# Substitutions in a minibinder against a DUF6265 domain-containing protein

The target was a DUF6265 domain-containing protein from Pseudomonadota.

Target sequence: MRKLLLAAIALAALGAQARAAEPDINKLAWLSGCWQSDTGEAGSGENWGSLAGGTMLGAGRTVRQGKTVDFEFMQLRALDDGRLAFVAHPAGQPGATFPLLRISDVEAVFENRGHDFLQRVIYAREGAAKLRARIEGMRGGKMKVIEFPMSRVGCDQVKIITDYKIS

Starting binder: ETNTVTGEQYYDHLDLMQAVFDYVEENGIEFTDEELEELDDYLWAGNPDISAEDAVRDFLRNR

All structures and binding outcomes below were predicted by computation, and none was measured.

1. T4R, in the binder's strand, was far inferior to the starting design by the score. T4 had rested against target V145 and E147, whereas the mutant could not be placed on the target with confidence. Arginine might have paired with E147, but its long, flexible chain may suit this site less well than a β-branched one. The starting design remained the parent.

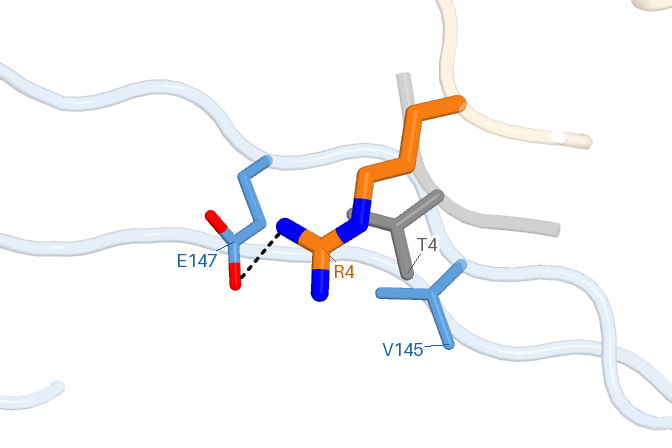
T4R beside target V145 and E147, with the old side chain in gray, the new one in orange and target residues in blue. Only one of the repeated predictions is pictured each time, with dashes for its possible hydrogen bonds; the text follows the consensus of the predictions, so the two can differ.

2. E37Y, in the binder's second helix, was expected to hurt greatly and was dropped. E37 had made no steady contact with the target, yet the mutant had no reliable binding mode. The contacts did not explain this result.

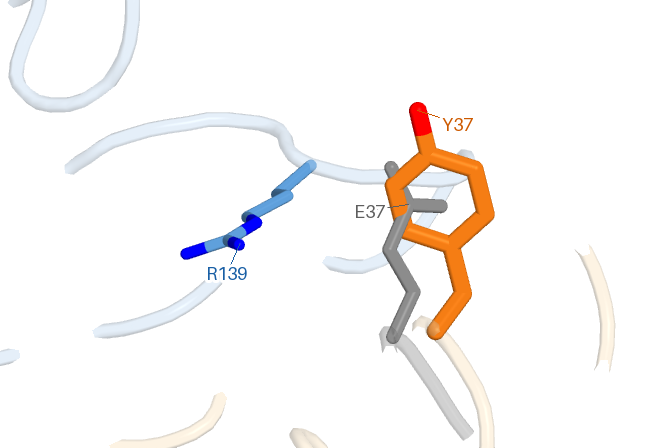
E37Y overlaid on the parent's pose, with target R139.

3. Y10R, in the binder's first helix, was also far inferior by the score and was discarded. Y10 had lain against target I146, and with arginine the modelled complex became uncertain. A charged side chain was probably a poor replacement for an aromatic ring covering a hydrophobic residue.

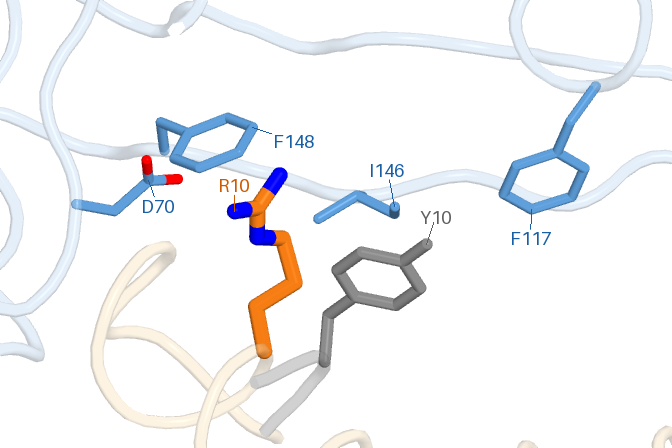
Y10R overlaid on the parent's pose, with target D70, F117, I146 and F148.

4. T4I was expected to help. Like threonine, isoleucine sat against target V145 and E147. Nearby, binder T2 gained contact with target M143, and binder N3 gained a backbone-to-backbone hydrogen bond with it. Unlike arginine, isoleucine keeps the β-branching that favors strands, and it adds nonpolar surface, which may have steadied the pairing of the binder and target strands. This mutant became the parent.

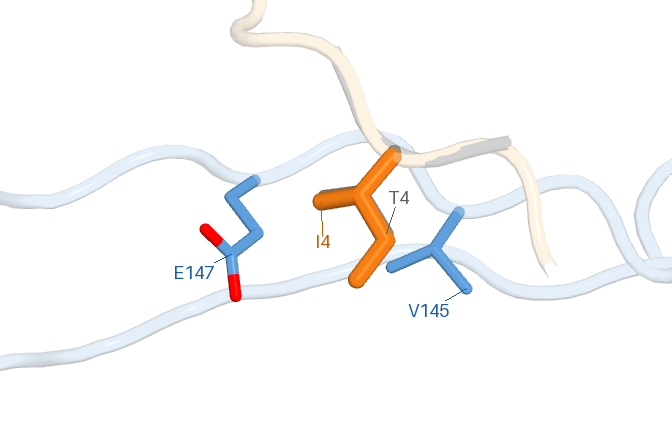
T4I with target V145 and E147.

5. T32S and W44F, both in binder loops, were together superior to the parent by the score. Position 32 had no steady target contact before or after. W44 had touched target F117, K144 and I146, while the smaller F44 touched only K144. Binder D41 gained a salt bridge to target R139 and contact with K144. The smaller ring may have let the second helix settle against these basic residues, though this mutant alone could not separate the substitutions. Both were carried forward.

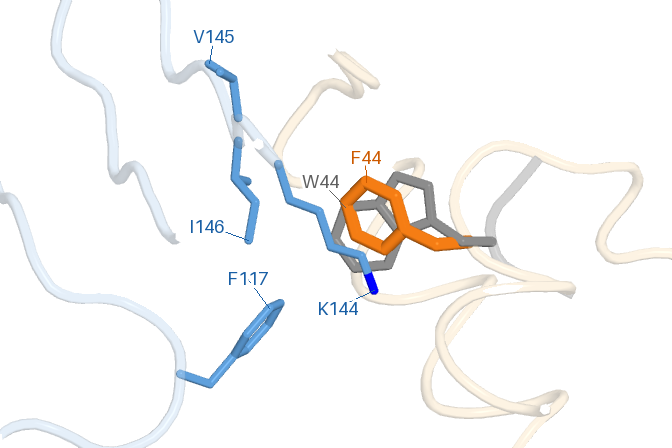
W44F with target F117, K144, V145 and I146.

6. N3Q in the strand and D15P in the first helix were jointly expected to hurt badly. In the parent, the N3 backbone had paired with target M143 and V145, and D15 had formed a salt bridge with target R64. The mutant gave no dependable complex. Proline removes that charge and tends to break helices, making it a plausible cause, but neither substitution was tested alone. Neither was kept.

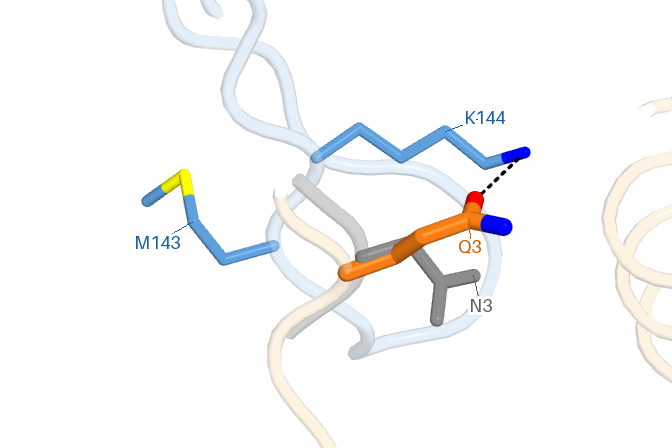
N3Q with target M143 and K144.

7. E1R, at the binder's N-terminus, was far inferior by the score, and the parent stood. E1 had lain against target K142 and made a backbone hydrogen bond with target M143. With arginine, the binder's placement became uncertain, perhaps because a positive charge was repelled by the lysine.

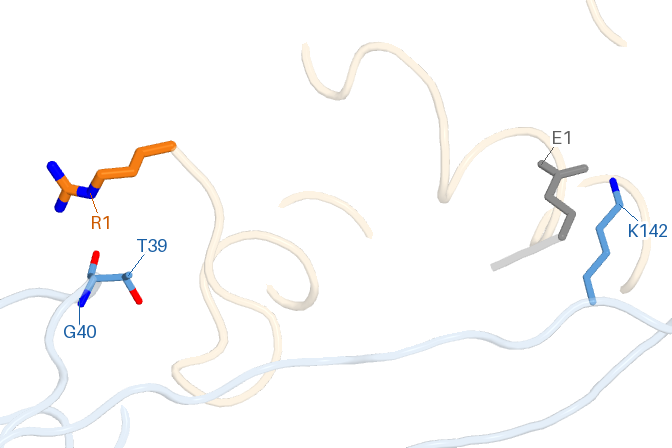
E1R overlaid on the parent's pose, with target T39, G40 and K142.

8. F44Y was expected to hurt and was not adopted. Tyrosine preserved the contact with target K144 and added a hydrogen bond to the backbone of target V145. That bond may not have repaid the cost of stripping water from the hydroxyl group.

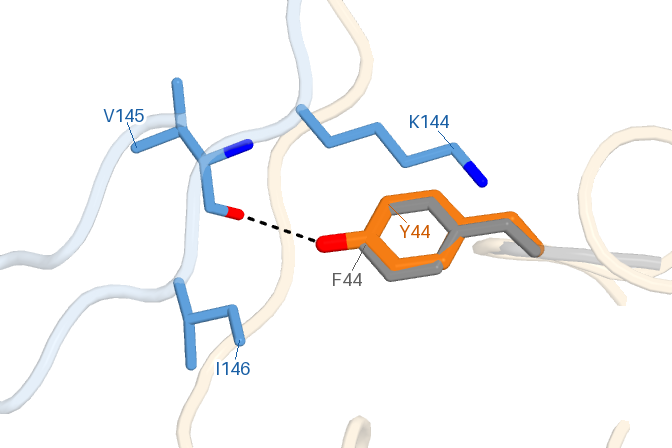
F44Y with target K144, V145 and I146.

9. N3E, in the strand, was superior to the parent by the score. Glutamate kept the backbone pairing with target M143 and V145, while its side chain lay against target K142 and formed salt bridges with K142 and K144. Binder E8 also gained contact with target T39 and G40, and binder D41 packed against target R139. The likely benefit was a negative charge placed by the lysines with the strand pairing intact. This mutant became the parent.

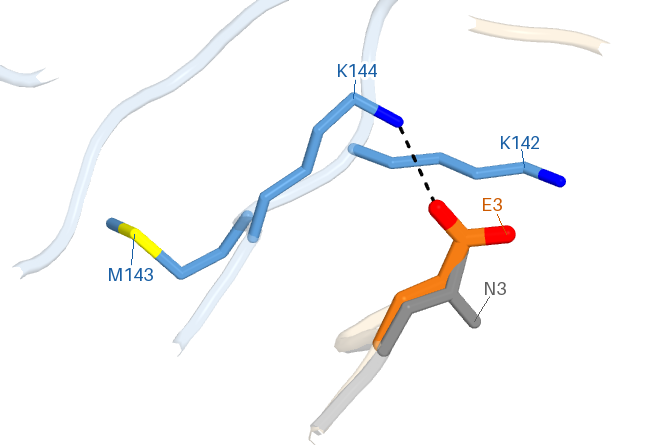
N3E with target K142, M143 and K144.

10. F44W, which restored the starting residue, was expected to hurt greatly, so F44 stayed. Either ring touched target K144, but binder E3 lost its packing and salt bridge with target K142, and binder I4 lost contact with target V145. A new hydrogen bond from binder Y11 to target T62 did not compensate. The larger ring may have displaced the strand, and the result suggested that W44F had contributed to the gain in mutant 5.

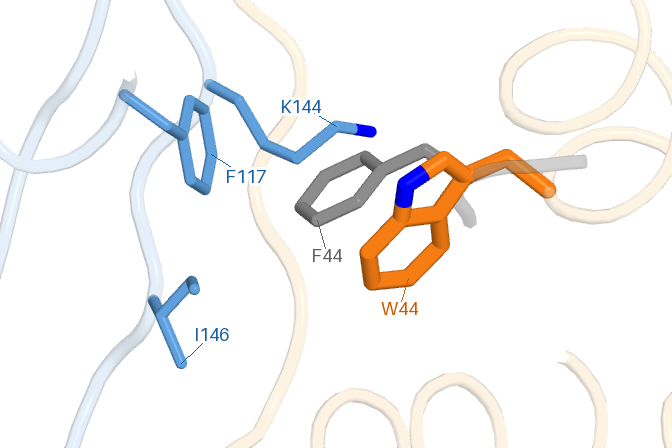
F44W with target F117, K144 and I146.

11. D41Q, in the second helix, was inferior by the score and was dropped. D41 had packed against target R139 and K144 and formed salt bridges with both, whereas neutral glutamine only touched R139. Binder E37 gained a salt bridge to R139 and moved clear of the like-charged target D116, and binder E3 gained packing against K144. These shifts apparently did not make up for the lost charge at position 41.

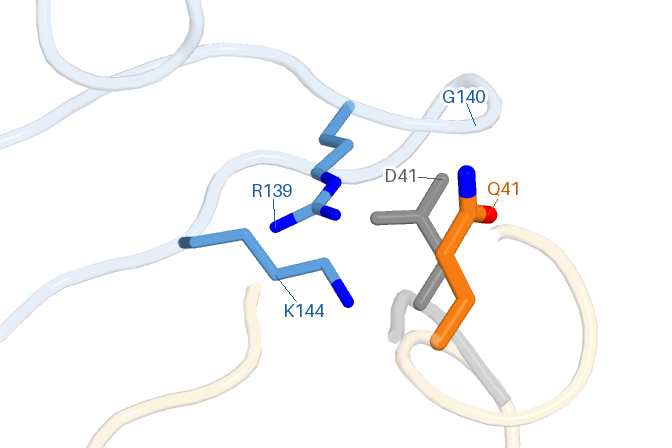
D41Q with target R139, G140 and K144.

12. D40W, in the same helix, was expected to hurt severely and was rejected. The salt bridge from D40 to target R139 gave way to simple packing. Binder E37 again paired with R139 and moved away from target D116, while binder E3 lost its packing against target K142. A bulky ring seemed a poorer partner for this arginine than a carboxylate.

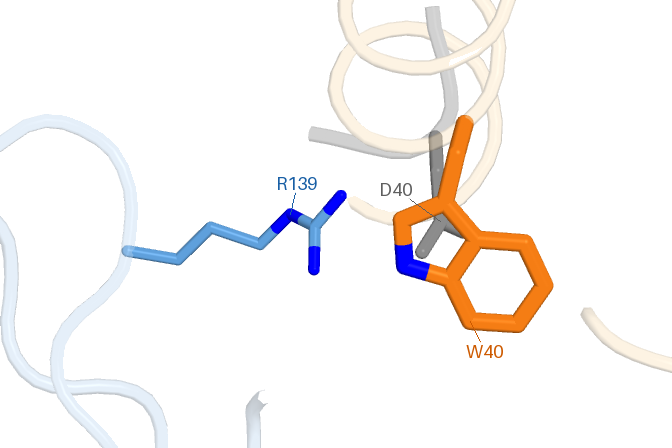
D40W with target R139.

13. F44M left the design far inferior to the parent by the score and was not kept. Methionine touched target F117 instead of K144. Binder D41 also stopped packing against K144, although binder E3 began to. A flexible side chain probably could not support the lysine's aliphatic stem as a flat ring did.

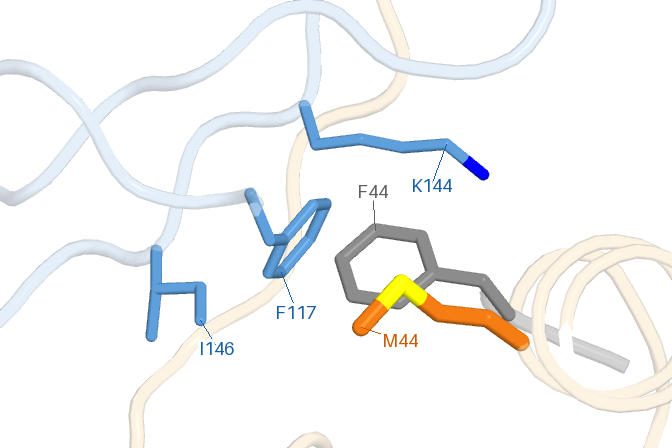
F44M with target F117, K144 and I146.

14. E37L was about level with the parent by the score, and the parent was retained. In this background E37 lay against target R139 but also near the negative charge of target D116. Leucine only grazed R139, and binder D41 lost its packing against target K144. Relief from repulsion may have balanced the lost contacts. The earlier result with tyrosine could therefore have reflected its bulk more than the missing charge, though the parents differed.

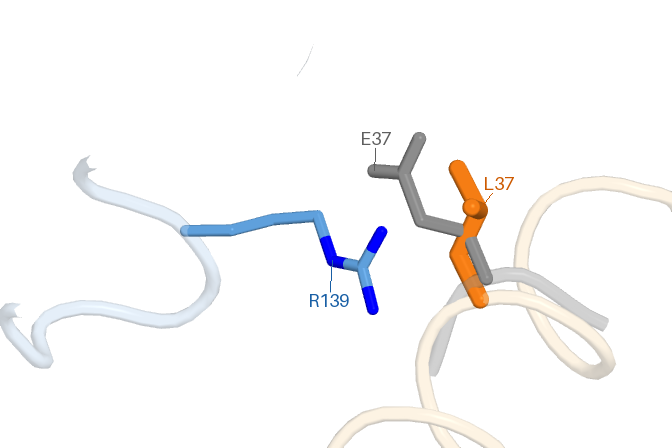
E37L with target R139.

15. E8S, in the first helix, was expected neither to help nor to hurt appreciably and was not carried forward. E8 had rested on target T39 and G40 and formed a salt bridge with target R64. Serine only brushed T39 and R64, while binder T6 gained contact with T39. The salt bridge may have been dispensable because binder D12 and D15 also paired with R64.

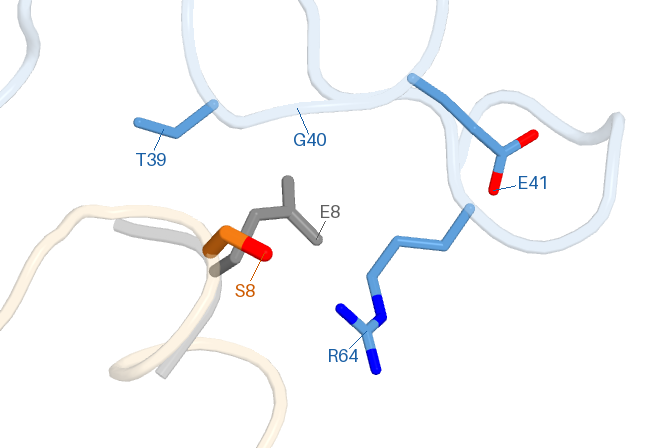
E8S with target T39, G40, E41 and R64.

16. V5M in the strand, combined with D41Q, was far inferior by the score, and both were discarded. Methionine kept the backbone hydrogen bonds to target V145 and E147 but lost valine's contact with target I146. Q41 again lacked the salt bridges to target R139 and K144. Since D41Q alone had cost less in the same parent, V5M appeared to add harm, plausibly by giving up a β-branched side chain that fitted against I146.

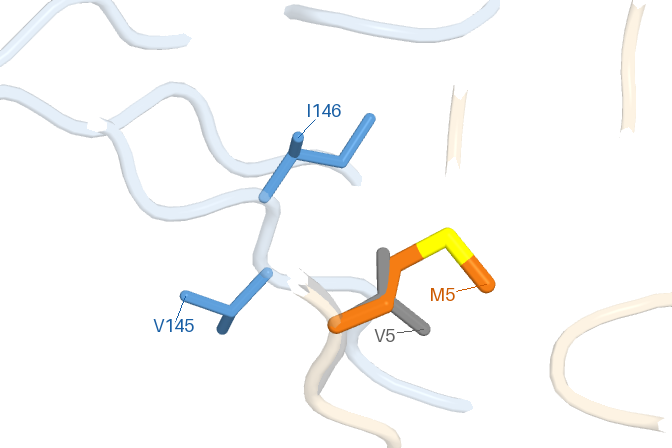
V5M with target V145 and I146.

17. D40L was expected to hurt greatly, and the parent stood. Leucine reached target F117 but gave up the salt bridge to target R139. Binder E3, E37 and D41 lost packing against target K142, R139 and K144, respectively, although binder Y11 gained a hydrogen bond to target T62. As with tryptophan, nonpolar contact seemed unable to replace the charge pair.

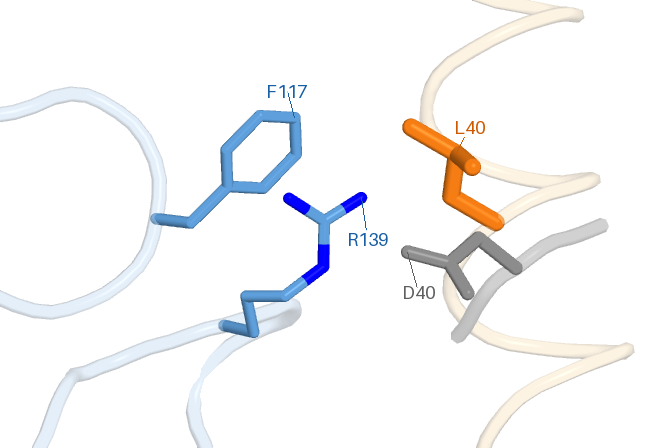
D40L with target F117 and R139.

18. F44I was far inferior by the score and was dropped. Isoleucine scarcely reached target K144, and binder E3 and D41 lost packing against target K142 and R139, respectively. Taken with tyrosine, tryptophan and methionine, this suggested that hydrophobicity alone was insufficient, and that the site suited a compact aromatic ring with no polar group.

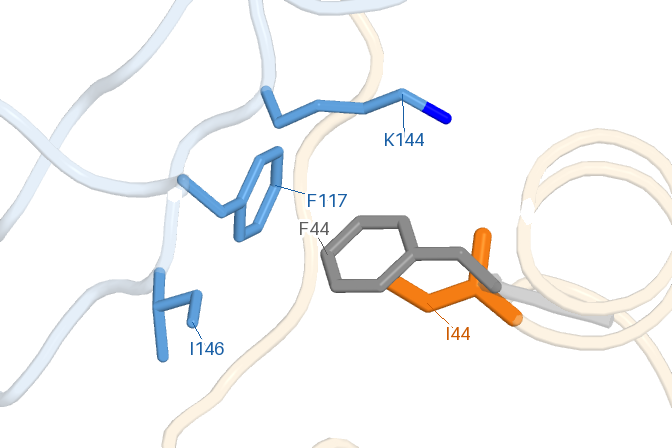
F44I with target F117, K144 and I146.

The best design overall was mutant 9, which carried N3E, T4I, T32S and W44F. It was far superior to the starting design by the score, and its interface was predicted with confidence.

Final binder: ETEIVTGEQYYDHLDLMQAVFDYVEENGIEFSDEELEELDDYLFAGNPDISAEDAVRDFLRNR

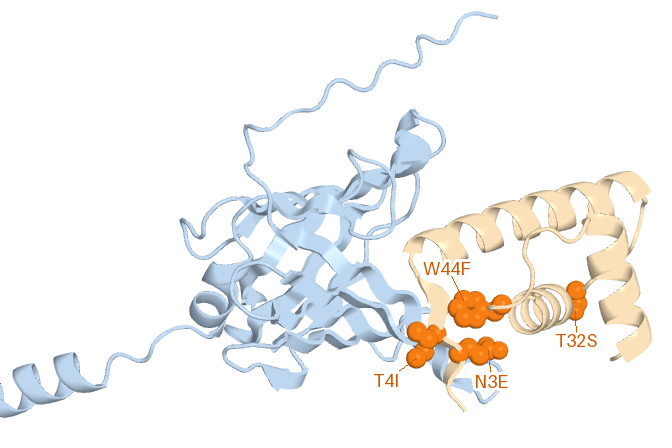
The final complex, with the target in pale blue, the binder in pale orange and the side chains that differ from the start as orange spheres.

For this target, the predictions favored a binder whose backbone paired with target M143, V145 and E147 through positions 1, 3, 5 and 7. Along that stretch they preferred β-branched, nonpolar side chains at binder positions 4 and 5, and glutamate at positions 1 and 3 near the target's lysines. In the first helix, binder Y10 covered target I146, and binder Y11 lay against target T62, R64 and D70, with binder D12 and D15 pairing with R64. Y11 and D12 were never varied, so their importance rested on modelled contacts alone.

The predictions also favored aspartates at binder positions 40 and 41, facing the basic patch of target R139 and K144, and phenylalanine at position 44 against K144. Serine at binder position 8 and leucine at 37 were tolerated without gain. The results argued against arginine at binder positions 1, 4 or 10, tyrosine at 37, loss of charge at 40 or 41, and every tested alternative to F44. Methionine at 5 and, less certainly, proline at 15 also looked unfavorable, though each was tried only alongside another substitution.